Researcher: The binder covers an exposed strand of the target and the helix beside it. The target is an HTH asnC-type domain-containing protein from Alphaproteobacteria.

Target sequence: MEQDTNDIRRKRRSDHGIDDTDRKLLALLTEDSAQSYAELSKKVHLSAPAVHERVKRLKASQVISRNTVTLDGPKLGRPFLAFVHVNLTGLGERDKFVQLAEHSDVEEVHSVAGDSCLLIKVRCTDAAALEDFLARTRELGEVTTTRSYVVLNTYLERGVQAILD

Starting minibinder sequence: GPSNAQVILRYDKRRPPDGSFAVELAIVRYDRDGDVEEYERRTFEASEGDRERILETFDEAIAIAREALS

The predicted pose of the binder on its target:
Amino acid sequence: MEQDTNDIRRKRRSDHGIDDTDRKLLALLTEDSAQSYAELSKKVHLSAPAVHERVKRLKASQVISRNTVTLDGPKLGRPFLAFVHVNLTGLGERDKFVQLAEHSDVEEVHSVAGDSCLLIKVRCTDAAALEDFLARTRELGEVTTTRSYVVLNTYLERGVQAILD
Amino acid sequence: GPSNAQVILRYDKRRPPDGSFAVELAIVRYDRDGDVEEYERRTFEASEGDRERILETFDEAIAIAREALS
Repeated sequence: MEQDTNDIRRKRRSDHGIDDTDRKLLALLTEDSAQSYAELSKKVHLSAPAVHERVKRLKASQVISRNTVTLDGPKLGRPFLAFVHVNLTGLGERDKFVQLAEHSDVEEVHSVAGDSCLLIKVRCTDAAALEDFLARTRELGEVTTTRSYVVLNTYLERGVQAILD
Repeated sequence: GPSNAQVILRYDKRRPPDGSFAVELAIVRYDRDGDVEEYERRTFEASEGDRERILETFDEAIAIAREALS
């Protein structure tokens, strides 16, 4: 579509999405984003300028959406994790669920298939904090039921992965 | 091997009237094939004033489930 992105390099690059080298760079950055382009270039067998151009494109296209850190919940006093399914009487109250997302214990809010269902990931201090959140949900919108699945052990938790199997 | 377990806390406001809701707390255990092996369920009617009772039941269920997984 973009003339500049499609023209001269069309044979390889005009249909180009995310290639295997891009995915390798992304995987390396996901493991340690503080690596220099010189370090990355050795691992992907490209020149440092070539790595720089690829990373620049991945940022410009929003494949690399932002630079952040990951945190350990238990070490920050949030060892309690639960997934909360919320049922509603209607679909028209989605703006009220943005208010749920403003609570600092909420990590994720998803609309899932079904009759006006939300799935919410909540990480908080303890069972009392979860109950306080649930009481708040009962006050918002036309909540009919909630179902909370308390996480007893986390065996794996990680973000989006760059390598496809 | 060790059994799988869940702690599920459910609130249901569909039952009238007046600010009460059903509370259901379940500990569910599964066998290796993923079928329900056994469960414990506690059900009672509550209002927002019953917070301490809800929490005591909730904490008890979590402790039971965590011990079953250890």

How do they fit together?

Modeller: The binder's first strand pairs with the target's strand from Thr144 to Val150, and its helix lies across neighboring side chains. Every structure and outcome here is predicted, and none is measured. Residues we number 80 or above are the target's; the rest are the binder's.

Researcher: The first round changes glutamine 6 to aspartate. Gln6, on the first strand, only grazes the target's Tyr149. What happens?

Modeller: Predicted affinity falls, and the binder has no reliable placement. So faint a contact explains little, though aspartate generally suits strands poorly.

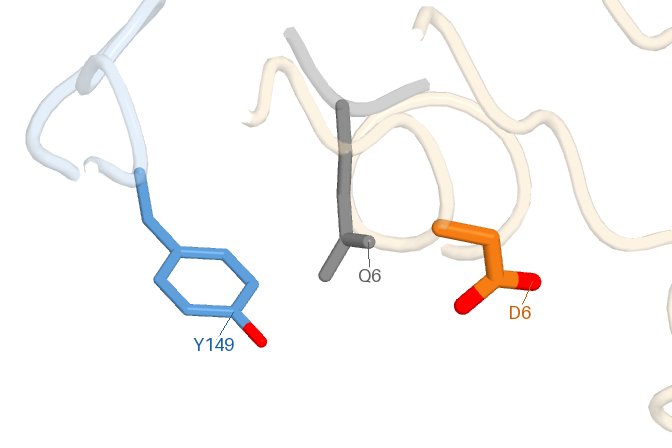
Glutamine 6 to aspartate near Tyr149, overlaid on the earlier pose, with the old side chain gray, the new one orange and target residues blue. In every panel, a dashed line is a polar contact in that particular model; the text follows the consensus of the predictions, so the two can differ.

Researcher: What about arginine 10 to tryptophan? That strand arginine sits close to the like charge of the target's Arg147.

Modeller: The substitution is computed to be unfavorable, with an uncertain pose. It removes a possible repulsion, but the bulky ring may be hard to accommodate.

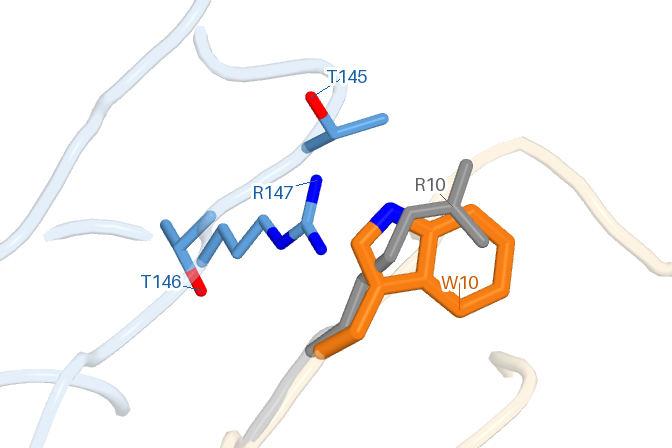
Arginine 10 to tryptophan, with the target's Thr145, Thr146 and Arg147.

Researcher: And valine 7 to asparagine? Val7 rests against the target's Val150, and their backbones share a hydrogen bond.

Modeller: Predicted affinity falls, and no dependable arrangement emerges. A polar amide probably makes a poor partner for Val150 and supports the strand less well.

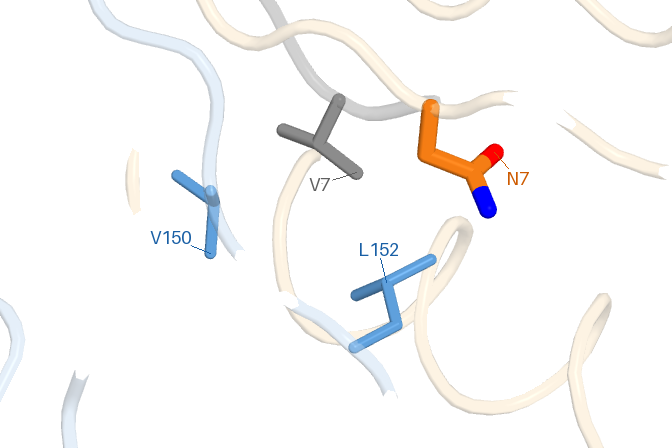
Valine 7 to asparagine, overlaid on the earlier pose beside the target's Val150 and Leu152.

Researcher: Next is alanine 5 to aspartate, where the first strand just brushes the target's Leu152.

Modeller: That is computed to be unfavorable, leaving the binder's position unclear. Placing a charge beside a hydrophobic leucine may be costly.

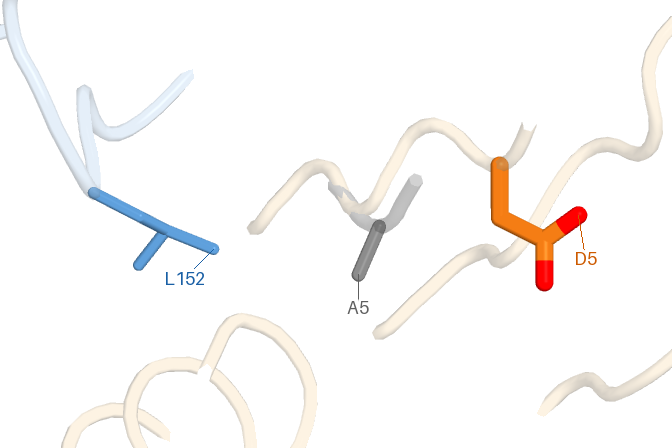
Alanine 5 to aspartate, overlaid on the earlier pose near the target's Leu152.

Researcher: Suppose we change aspartate 12 to tyrosine and arginine 14 to threonine. Asp12, on the strand, touches Thr145, while Arg14, in the following loop, touches Thr144 and Thr145.

Modeller: Predicted affinity falls for the pair, and the pose is doubtful. The fit against these target threonines may be disturbed, but neither substitution can be singled out.

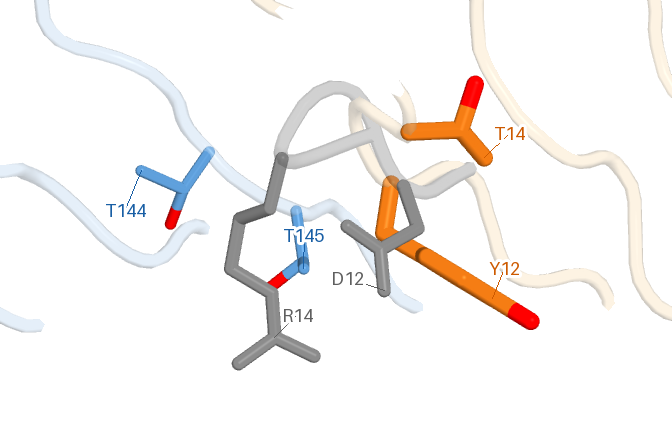
Aspartate 12 to tyrosine and arginine 14 to threonine, with the target's Thr144 and Thr145.

Researcher: In the binder's helix, Leu55 lies against Ala128 and Glu131. How does leucine 55 to methionine fare?

Modeller: Predicted affinity is about the same, so the starting design remains the current lead. Methionine keeps both contacts and also reaches Ala127. Either hydrophobic side chain seems able to cover this patch.

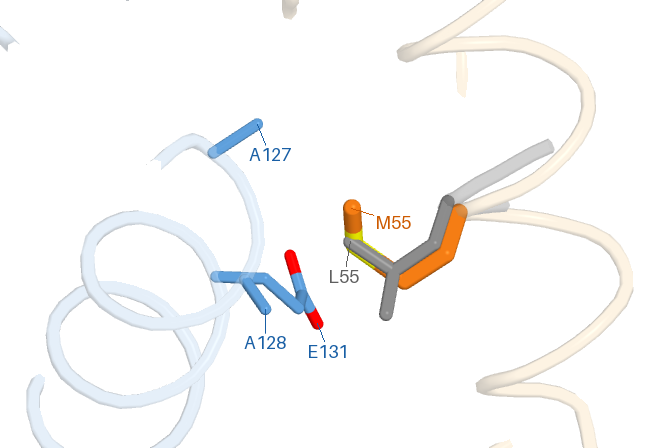
Leucine 55 to methionine, with the target's Ala127, Ala128 and Glu131.

Researcher: Then comes phenylalanine 21 to methionine, on the second strand. The ring leans on the target's Arg138.

Modeller: Predicted affinity rises sharply, and this becomes the current lead. Met21 contacts Glu131 instead. Tyr11 gives up its hydrogen bond and packing with Glu131 and meets Thr145, while Lys13 loses its hydrogen bond to the Arg138 backbone. Arg10 now touches Arg147, which also gains a salt bridge from Glu24. The flexible methionine may let the whole interface settle differently.

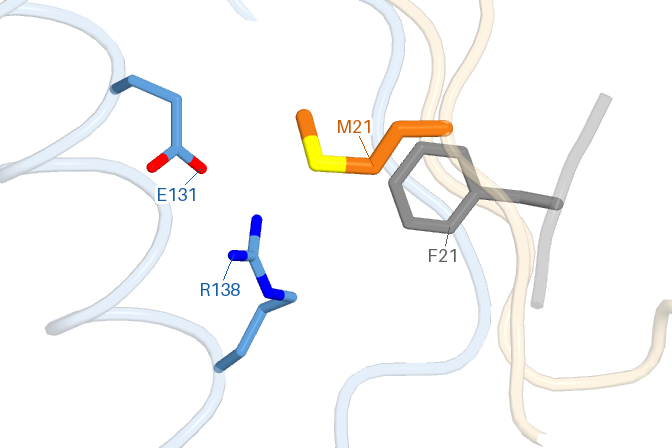
Phenylalanine 21 to methionine, with the old binder overlaid on the new pose beside the target's Glu131 and Arg138.

Researcher: With Met21 in place, what does glutamate 52 to aspartate do? This helix residue has no lasting target contact.

Modeller: It is computed to be roughly neutral and is not kept. Asp52 also stays clear of the target. Arg51 gains a hydrogen bond to the Ala128 backbone, apparently with little benefit.

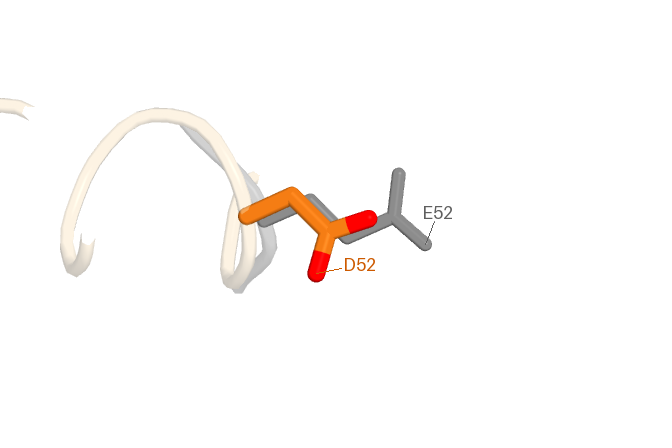
Glutamate 52 to aspartate, with no target residue close enough to show.

Researcher: And serine 47 to alanine, in a binder loop with no persistent hold on the target?

Modeller: Predicted affinity hardly moves, and the current lead stands. Alanine makes no steady contact either, so the serine hydroxyl seems dispensable.

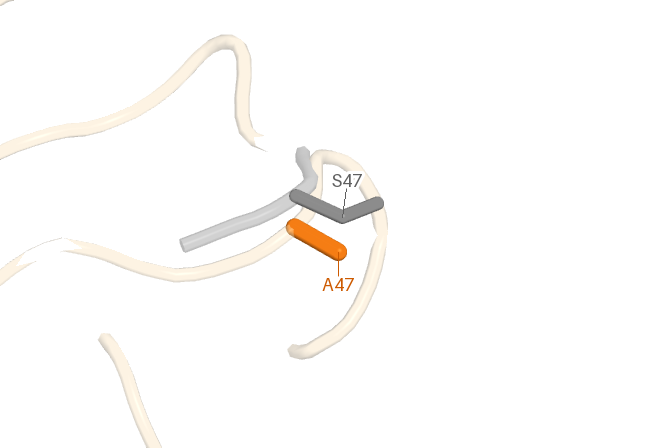
Serine 47 to alanine, with no target residue near enough to be drawn.

Researcher: This round combines arginine 51 to leucine with leucine 69 to arginine, both in the helix. Arg51 forms salt bridges with Glu131 and Asp132, and Leu69 nestles against Leu152.

Modeller: Together they are computed to be strongly unfavorable, and no trustworthy complex appears. Leucine cannot pair with the target's acids, and arginine brings charge to a hydrophobic contact. Either mismatch, or both, could be responsible.

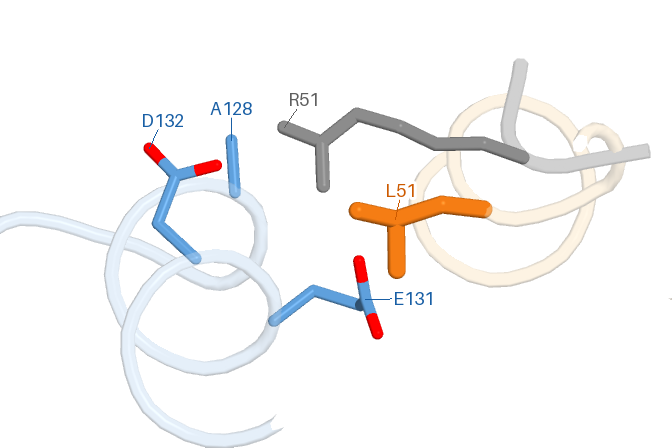
Arginine 51 to leucine, overlaid on the earlier pose near the target's Ala128, Glu131 and Asp132.

Researcher: What about arginine 10 to glycine with aspartate 59 to asparagine? Arg10 lies against the similarly charged Arg147, and Asp59, in the helix, skims Ala127.

Modeller: Predicted affinity rises, and both join Met21 in the current lead. Gly10 only grazes Thr146 and Arg147, and Asn59 still skims Ala127. Glu48 gains packing against Arg138, while Met21 and Arg51 lose their contacts with Glu131. Removing the repulsion without tryptophan's bulk may help, although Asn59 could also contribute.

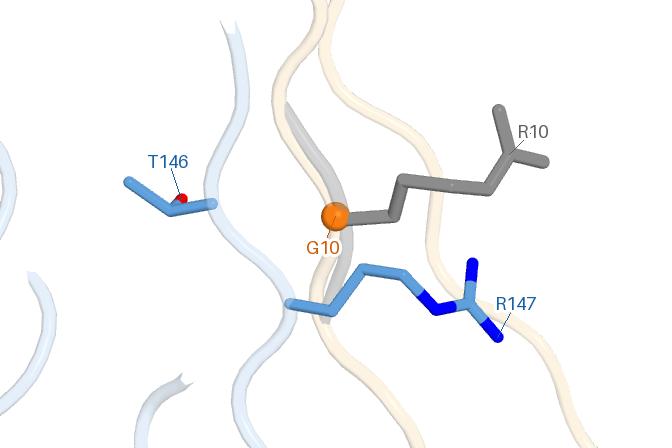
Arginine 10 to glycine, with the target's Thr146 and Arg147.

Researcher: Phe58, in the helix, sits among the target's Phe80, Ala127, Leu130 and Val150. What follows from phenylalanine 58 to leucine?

Modeller: Predicted affinity is essentially unchanged, and the current lead keeps Phe58. Leucine retains only the Ala127 contact. The contacts do not explain why this costs so little, but the ring appears not to be essential.

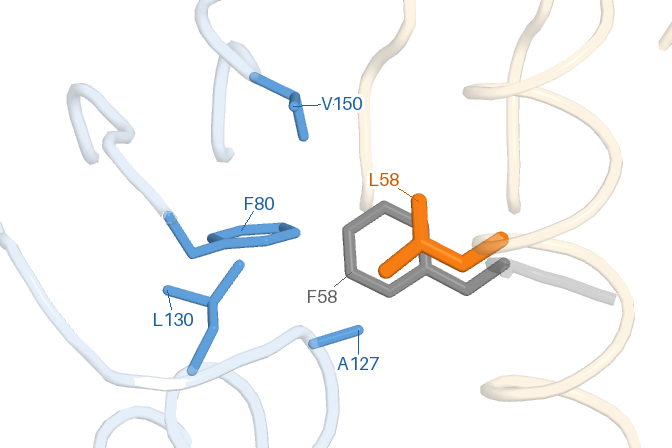
Phenylalanine 58 to leucine, with the target's Phe80, Ala127, Leu130 and Val150.

Researcher: Now glycine 19 to isoleucine, at a loop position with no steady contact to the target.

Modeller: The substitution is computed to be favorable and enters the current lead. Ile19 has no lasting target contact either, so the contacts offer no explanation. It might restrict the loop's flexibility.

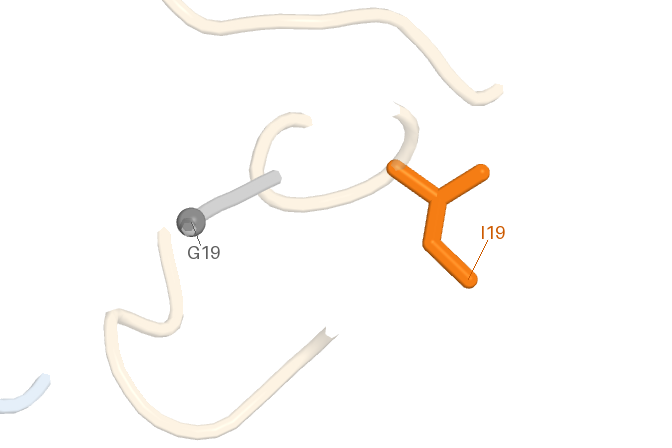
Glycine 19 to isoleucine, with the old binder overlaid on the new pose and no target residue close enough to show.

Researcher: Take isoleucine 8 to valine with glutamate 24 to proline. Ile8, on the first strand, touches Arg147 and Tyr149. Glu24, on the second, forms a salt bridge with Arg147.

Modeller: Predicted affinity falls steeply. Val8 keeps both contacts, but Pro24 loses the bridge. Val7's packing against Val150 and Tyr11's against Val143 also disappear, although Arg51 regains its bridge to Glu131. Proline is the likelier cause, since it removes a charge and tends to disrupt strands, but the pairing leaves that unproven.

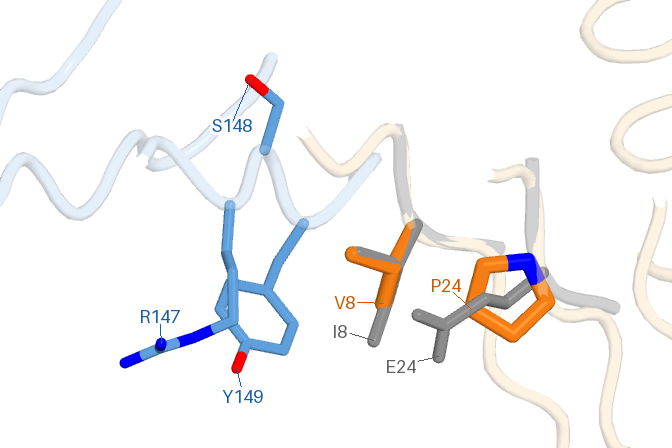
Isoleucine 8 to valine and glutamate 24 to proline, with the target's Arg147, Ser148 and Tyr149.

Researcher: How about valine 7 to tyrosine? Val7 still meets Val150 through both its side chain and a backbone hydrogen bond.

Modeller: It is computed to be very unfavorable, with no convincing pose. Tyrosine may be too large. Taken with asparagine, this suggests the position needs a compact, nonpolar side chain.

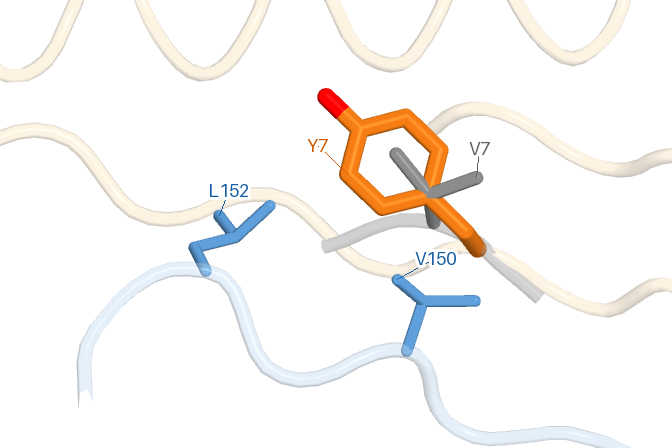
Valine 7 to tyrosine, with the target's Val150 and Leu152.

Researcher: And leucine 9 to methionine with phenylalanine 58 to histidine? Leu9, on the first strand, touches Leu134 and shares a backbone hydrogen bond with Ser148. Phe58 contacts Phe80, Ala127, Leu130 and Val150.

Modeller: Here predicted affinity falls. Met9 keeps the backbone bond but loses Leu134, and His58 retains only Ala127 and Val150. Arg66 gains a hydrogen bond to the Val151 backbone. Since leucine at 58 tolerates fewer contacts, histidine's polarity or the change at 9 is the more plausible cause.

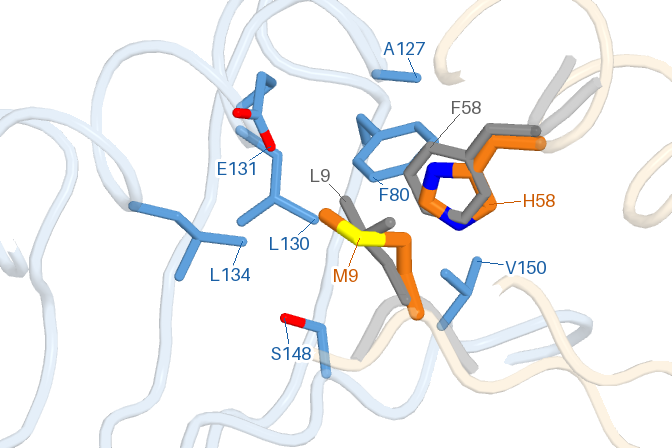
Leucine 9 to methionine and phenylalanine 58 to histidine, with target residues including Phe80, Leu130, Leu134 and Val150.

Researcher: Which design comes out best overall?

Modeller: The one carrying Gly10, Ile19, Met21 and Asn59. Its predicted affinity is far above that of the start, and its modelled interface is confident.

Final sequence: GPSNAQVILGYDKRRPPDISMAVELAIVRYDRDGDVEEYERRTFEASEGDRERILETFNEAIAIAREALS

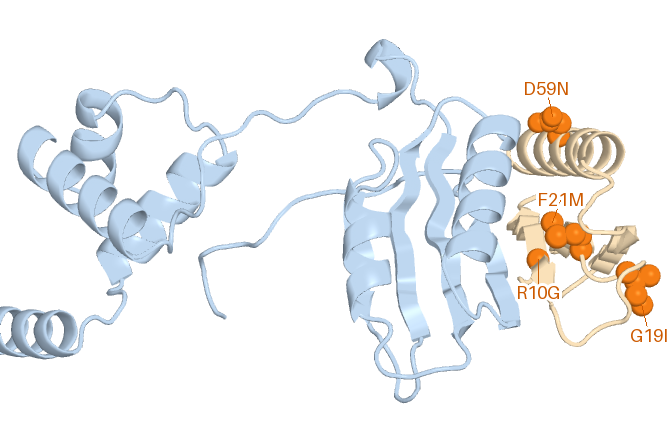
The final complex, with the target pale blue, the binder pale orange and the side chains that differ from the start as orange spheres.

Researcher: So what does this target want from a binder?

Modeller: The predictions favor a paired strand, with backbone hydrogen bonds from binder positions 7, 9, 11 and 13 to the target's Val150, Ser148, Thr146 and Thr144. Position 7 does best with compact, nonpolar valine. Along the binder's helix, hydrophobic side chains at 55, 58, 62, 65 and 69 cover the surface from Ala127 and Phe80 to Leu152, with some latitude at 55 and 58.

Around these, the best model pairs opposite charges: the binder's Glu24 with Arg147, Glu48 with Arg138, Arg51 with Asp132 and Lys13 with Glu142. The predictions also favor methionine at 21, isoleucine at 19, and glycine at 10 together with asparagine at 59. They argue against aspartate at 5 or 6, asparagine or tyrosine at 7, and tryptophan at 10. Less certainly, because these come from paired substitutions, they discourage proline at 24, losing the charge at 51, and polar side chains at 58 or 69.